# Designing a minibinder against the Act acyl carrier protein

The target is the acyl carrier protein of the Act minimal polyketide synthase from actinomycetes, which holds the growing polyketide chain. The binding site is mostly helical, with leucine, valine and alanine side chains set among acidic residues.

Target sequence: MRLTQADLVRAIRAAAGDSELADLDGDILELRFDELGYDSLALLEVAATLRRTHGITVPEDAVVELGTPAELLRFVNEGVR

Starting binder, a helical protein of 78 residues: SMTILEMIEELQRKVDSYPNDSEAIRRYRRRVRKFKELYLRYLEKNNGEVSEKIRRKLAREIDRADEEFVRLARELDQ

Modelled complex:
């Protein structure tokens, strides 16, 4: 199964709320999570949300190393085995 | 060395004791309270366990938050 950008944005909003620094509906794929205002705890909650809503497991030690939404989408979509 | 919770609480005490009650300070207090709430929830979900990698990243983020607060306080004191 492929996770879309829209799926990811919904998970981010559910886990950590809207960004105060950018519009999540905008061109955010190459912006860093910290530029969007999300810390490691937010990313850990996003991982938990993706597990719950899509059955996708992103290891905690991995998710905190992913710098951008594009990296997270690539990790999830290319790591489906 | 300090635990993550001790670091959060030290930052929280510093921010909460700051004498100015501007909107910028109130926003910063909310940010620190939210971080603490999320951390406590994370601990509960993980039975008090935090990997060393996660601990290091959280410590760095708290240090950056502390530095941001120092800059904010300096600006408000002018």
């Amino acid at each position: 199964m492929r996770l879309t950008q829209a799926d990811l944005v919904r998970a981010i909003r559910a886990a950590a709320g809207d960004s105060e620094l950018a519009d999540l509906d905008g061109d955010i794929l190459e912006l860093r999570f910290d530029e969007l205002g999300y810390d490691s705890l937010a990313l850990l909650e996003v991982a938990a949300t993706l597990r719950r809503t899509h059955g996708i497991t992103v290891p905690e030690d991995a998710v905190v190393e992913l710098g951008t939404p594009a990296e997270l989408l690539r990790f999830v979509n290319e790591g489906v085995r | 060395s300090m635990t993550i919770l001790e670091m959060i609480e030290e930052l929280q005490r510093k921010v909460d004791s700051y004498p100015n009650d501007s909107e910028a300070i109130r926003r910063y207090r909310r940010r620190v309270r939210k971080f603490k709430e999320l951390y406590l929830r994370y601990l509960e979900k993980n039975n008090g366990e935090v990997s060393e990698k996660i601990r290091r990243k959280l410590a760095r983020e708290i240090d950056r938050a502390d530095e941001e607060f120092v800059r904010l306080a300096r600006e408000l004191d002018q």

All structures and outcomes here come from computation, and none has been checked in the laboratory. Every mutation is in the binder, and each candidate is built from and compared with the best design so far.

## 1. I54N and K57N

In binder helix 3, Ile54 rests on target Leu44 and Val64, and Lys57 also meets Val64. What if both become asparagine?

Prediction: The modelled interface deteriorates sharply. Asn54 hydrogen-bonds to target Glu60, which loses its contacts with binder Tyr42, and Asn57 only grazes Val64. Lost nonpolar contact is a likely cause, though neither mutation can be singled out.

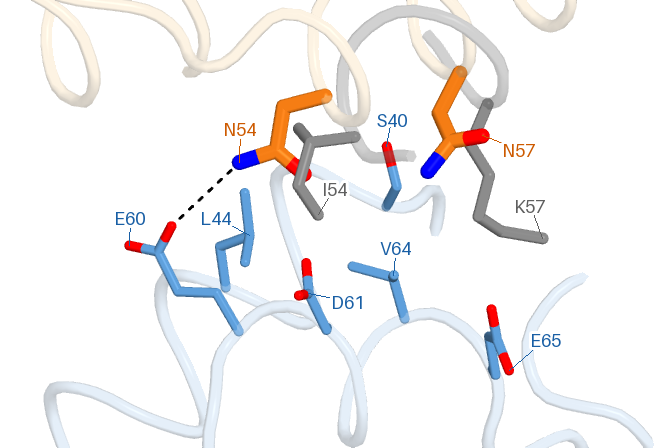
I54N and K57N, with old side chains gray, new ones orange, and target residues including Leu44, Glu60 and Val64 blue. Throughout, dashed lines are the polar contacts of just the one model drawn; the text counts only contacts that most of the models share.

## 2. Y39W and E61Y

Binder Tyr39, in helix 2, touches target Leu41. Binder Glu61, in helix 3, sits beside target Asp39 and hydrogen-bonds to the backbone and side chain of target Ser40. How do larger residues fare?

Prediction: The pair is computed to be very unfavorable. No reliable bound arrangement emerges, so contacts cannot explain why.

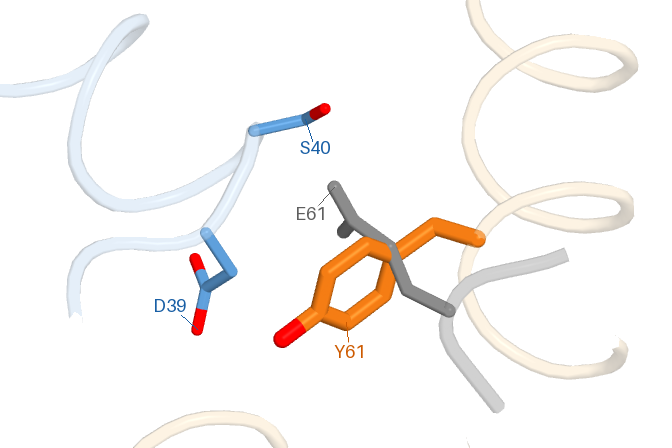
E61Y beside target Asp39 and Ser40.

## 3. F35W and Y42N

In binder helix 2, Phe35 lies against target Asp39 and Leu41, while Tyr42 covers target Leu41, Leu44 and Glu60, hydrogen-bonding to the last. What follows from enlarging one ring and removing the other?

Prediction: The modelled interface deteriorates. Trp35 keeps both contacts and adds a hydrogen bond to Asp39, but Asn42 hardly reaches the target, suggesting that the missing tyrosine is the cost.

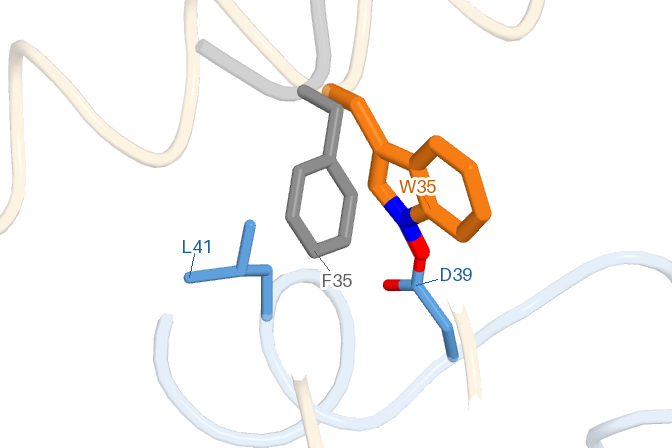
F35W beside target Asp39 and Leu41.

## 4. E61H

Binder Glu61 hydrogen-bonds to target Ser40 but lies near the like charge of target Asp39. What does histidine do here?

Prediction: It is computed to be strongly unfavorable, leaving the binder without a dependable placement. Histidine presumably cannot reproduce the carboxylate's two hydrogen bonds.

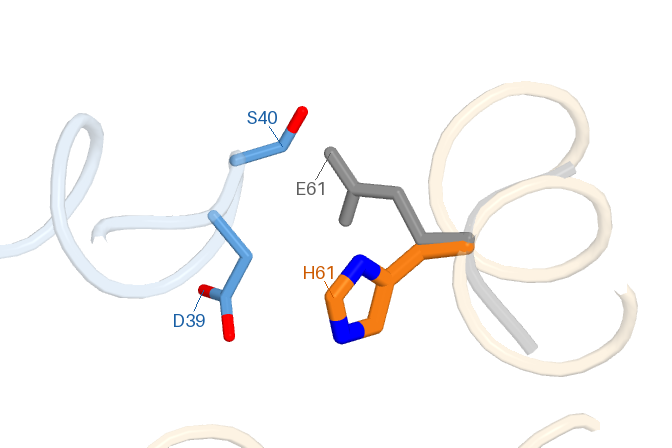
E61H with target Asp39 and Ser40.

## 5. Y39I

Binder Tyr39 leans on target Leu41. Can a branched aliphatic side chain take its place?

Prediction: The mutation is computed to be unfavorable. Ile39 only brushes Leu41, and binder Leu38 loses contact with it. Reach appears to matter as well as hydrophobicity.

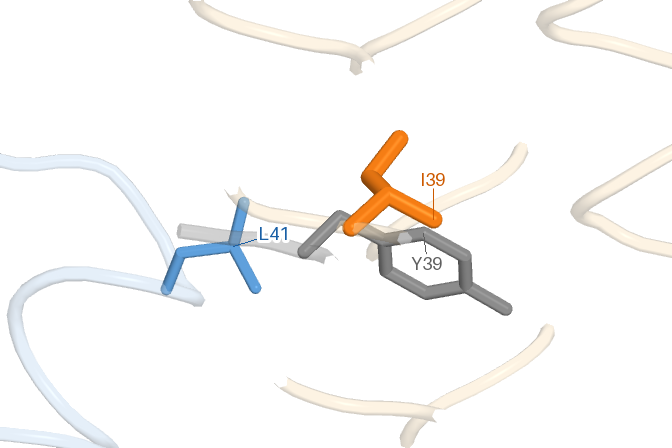
Y39I next to target Leu41.

## 6. S51L

Ser51, in a binder loop, has only marginal contact with target Asp61. What does leucine bring?

Prediction: The modelled interface is essentially unchanged. Leu51 merely skims target Glu60, so this position is probably too peripheral to matter much. Serine stays.

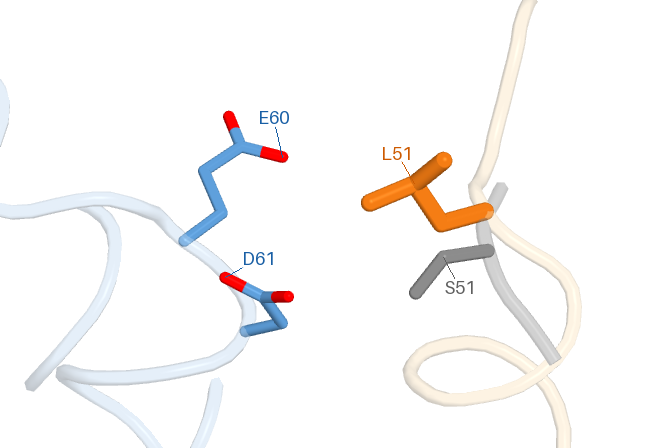
S51L near target Glu60 and Asp61.

## 7. K57Y

Binder Lys57 lies against target Val64. How does an aromatic ring compare?

Prediction: Tyrosine is computed to be unfavorable. It still meets Val64, so the contacts leave the result unexplained, although losing a positive charge near an acidic surface may contribute.

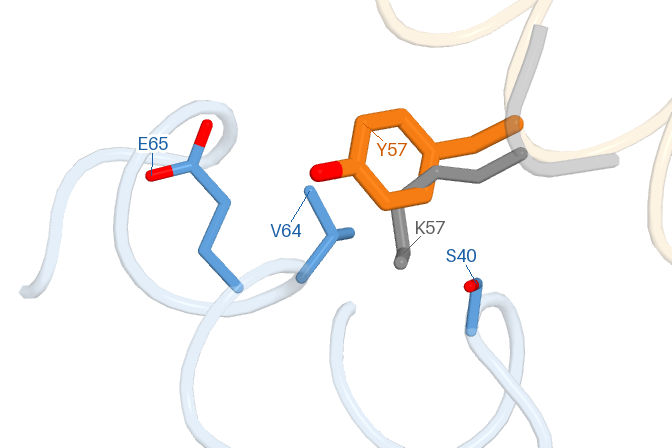
K57Y with target Ser40, Val64 and Glu65.

## 8. Y42K and K57F

Binder Tyr42 spans target Leu41, Leu44 and Glu60, and binder Lys57 touches target Val64. What if ring and charge trade places?

Prediction: The modelled interface deteriorates severely, and no trustworthy complex is obtained. Without contacts to inspect, the loss cannot be traced to either mutation.

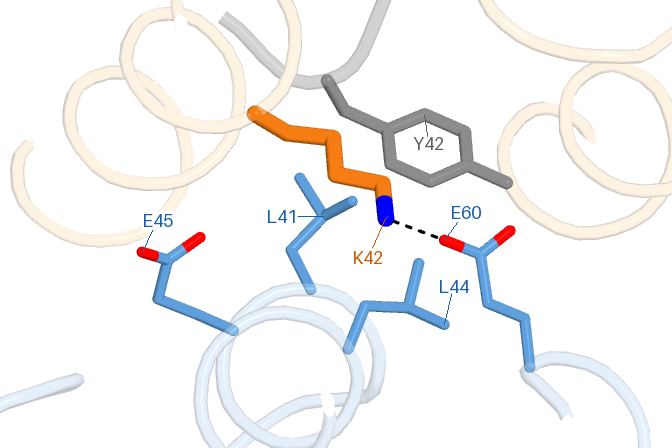
Y42K among target Leu41, Leu44, Glu45 and Glu60.

## 9. K57R

Binder Lys57 has just one partner, target Val64. What happens with arginine, which carries the same charge?

Prediction: The modelled interface improves, and K57R is carried forward. Arg57 touches target Ser40 and Val64, hydrogen-bonds to Ser40 and the Val64 backbone, and forms a salt bridge with target Glu65. Its broad guanidinium group plausibly helps by serving several partners at once.

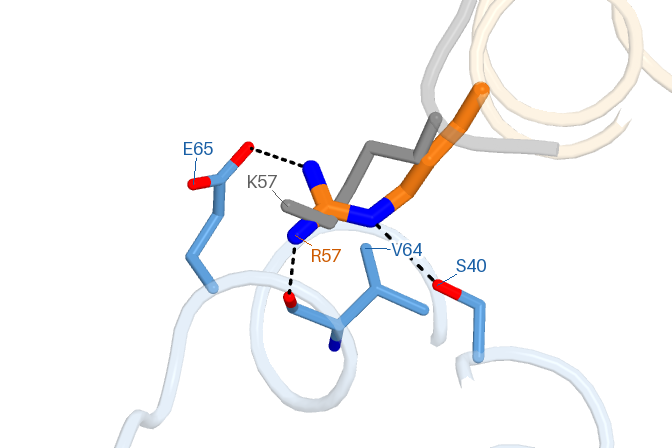
K57R with target Ser40, Val64 and Glu65.

## 10. F35R

Binder Phe35 rests on target Asp39 and Leu41. How does a positive charge fare there?

Prediction: F35R is computed to be favorable and joins the best design so far. Arg35 forms a salt bridge with Asp39, although the Leu41 contact and some contacts elsewhere disappear. The gain may come from the charge pairing or from removing a bulky ring beside an acid.

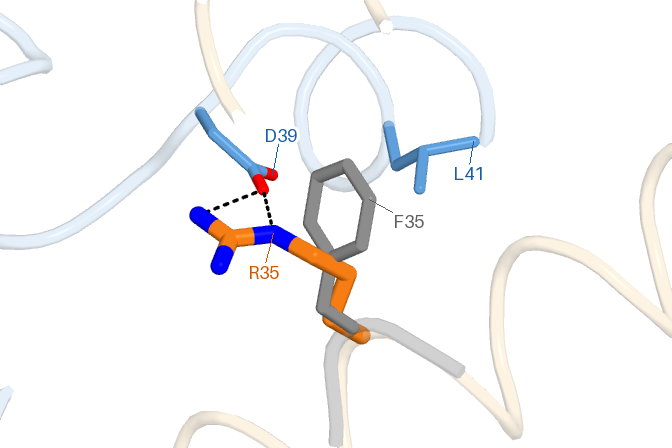
F35R beside target Asp39 and Leu41.

## 11. Y42S

Binder Tyr42 now lies on target Leu44 and Glu60, hydrogen-bonding to the latter. Is serine's hydroxyl enough?

Prediction: The modelled interface deteriorates greatly. Ser42 makes no lasting contact with the target, and gains by binder Lys53 and Ile54 do not compensate. The ring probably both covers Leu44 and holds the hydroxyl within reach of Glu60.

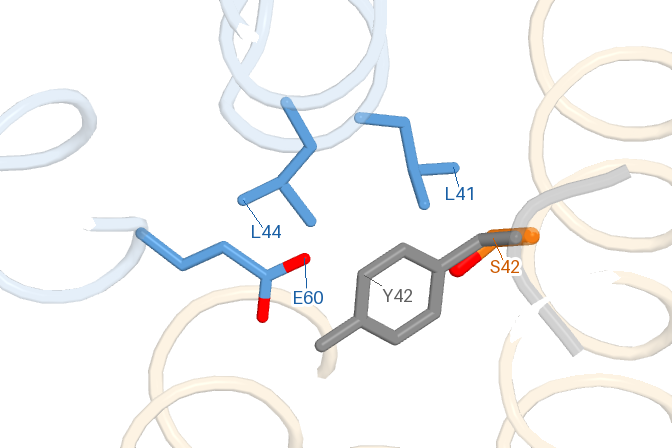
Y42S with target Leu41, Leu44 and Glu60.

## 12. E61A

Binder Glu61 still hydrogen-bonds to target Ser40, close to target Asp39. What if it becomes small and neutral?

Prediction: Alanine is computed to be highly unfavorable. It touches Asp39 but forfeits the hydrogen bonds to Ser40, which seem to outweigh any repulsion between the two acids.

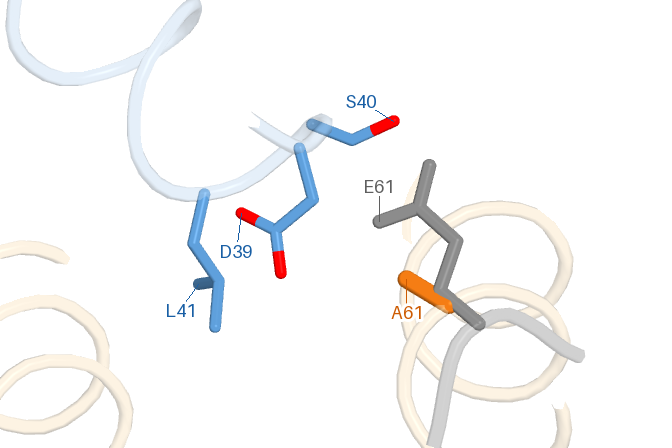
E61A with target Asp39, Ser40 and Leu41.

## 13. L38F

Leu38, in binder helix 2, nestles against target Leu41, Ala42 and Glu45. What does a larger hydrophobic residue do?

Prediction: The modelled interface deteriorates. Phe38 keeps those partners and adds target Ala16, so the contacts offer no clear reason. The rigid ring may fit the space less comfortably.

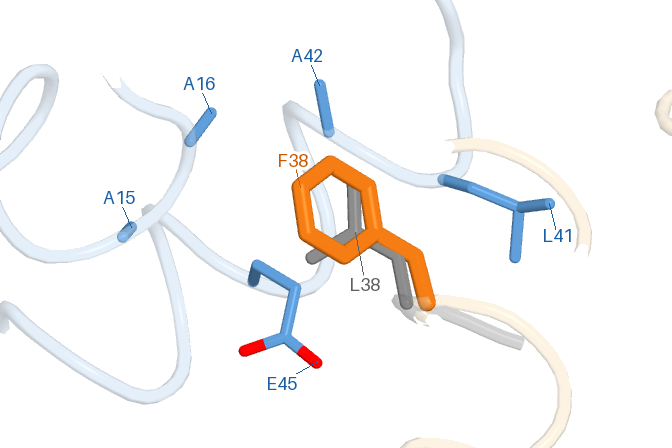
L38F among target Ala16, Leu41, Ala42 and Glu45.

## 14. Y28M and K45R

In binder helix 2, Tyr28 has no persistent target contact, and Lys45 forms a salt bridge with target Glu45. What comes of changing both?

Prediction: Together they are computed to be favorable, and both are kept. Met28 also lacks a steady partner. Arg45 retains the salt bridge and reaches target Ala48, despite approaching the positive target Arg51. That added contact may help, but an indirect effect of Met28 cannot be excluded.

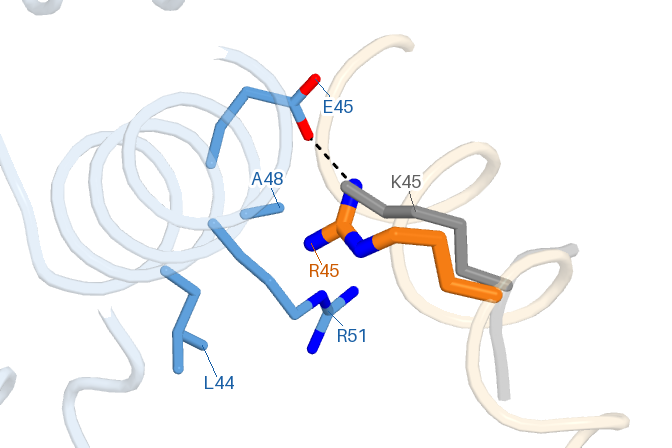
K45R with target Glu45, Ala48 and Arg51.

## 15. R35V

Binder Arg35 pairs with target Asp39. What happens with a short, uncharged valine?

Prediction: The mutation is computed to be roughly neutral, and arginine stays. Val35 scarcely contacts target Asp39 or Leu41. The salt bridge thus looks dispensable, and F35R may have helped mainly by removing the ring.

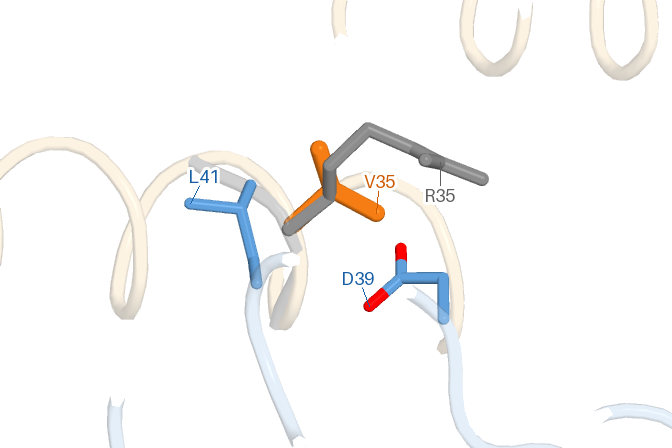
R35V beside target Asp39 and Leu41.

## 16. Y42E and R45E

Binder Tyr42 engages target Leu44 and Glu60, while binder Arg45 meets target Glu45 and Ala48, near target Arg51. How do two glutamates fare?

Prediction: The modelled interface deteriorates steeply. Binder Glu42 still touches Leu44 but sits near Glu60. Binder Glu45 gains a salt bridge with target Arg52 yet faces the target's own Glu45. Repulsion at either or both positions is a likely cause.

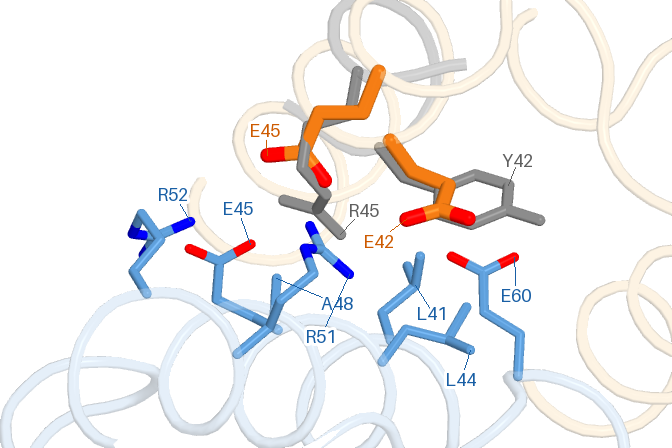
Y42E and R45E with target Leu44, Glu45, Arg52 and Glu60.

## 17. R57K

Binder Arg57 links target Ser40, Val64 and Glu65. What does returning to lysine do?

Prediction: The modelled interface holds about level, and arginine is retained. Lys57 touches only Val64, and the contacts do not explain why this costs so little. Arginine's earlier advantage may depend on the surrounding sequence.

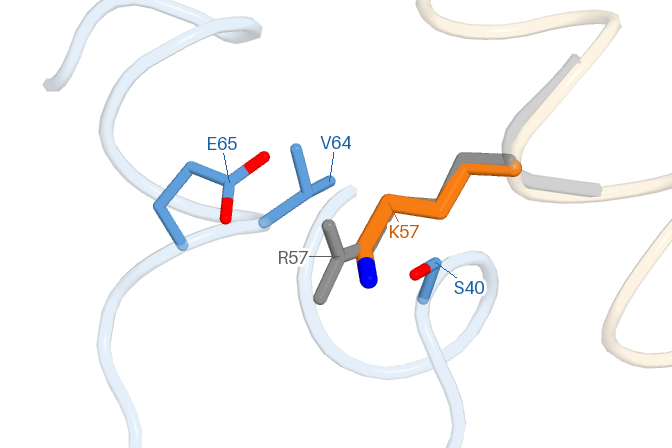
R57K with target Ser40, Val64 and Glu65.

## What does this target want from a binder?

The best design overall is candidate 14, carrying Y28M, F35R, K45R and K57R. Its interface is confidently modelled and is computed to be far more favorable than the starting one.

Final sequence: SMTILEMIEELQRKVDSYPNDSEAIRRMRRRVRKRKELYLRYLERNNGEVSEKIRRRLAREIDRADEEFVRLARELDQ

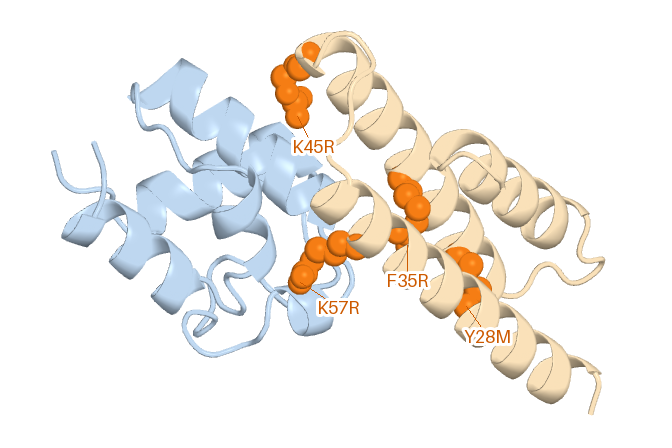
The final complex, with the target pale blue, the binder pale orange, and side chains that differ from the start as orange spheres.

The predictions favor a close nonpolar fit over target Leu41, Leu44 and Val64, supplied by binder Leu38, Tyr39, Tyr42, Ile54 and Leu58. Two binder residues stand out: Tyr42, whose ring and hydroxyl span target Leu44 and Glu60, and Glu61, whose carboxylate holds target Ser40.

Around this core, they favor positive side chains facing the target's acids. Binder Arg27 and Arg30 pair with target Glu20, and binder Arg41 and Arg45 with target Glu45. Binder position 57 suits arginine or lysine, while position 35 accepts arginine or valine.

In the binder, the predictions argue against replacing Tyr42 or Glu61, shortening Tyr39, placing aromatic rings at 38 or 57, and putting acids at 42 and 45 together.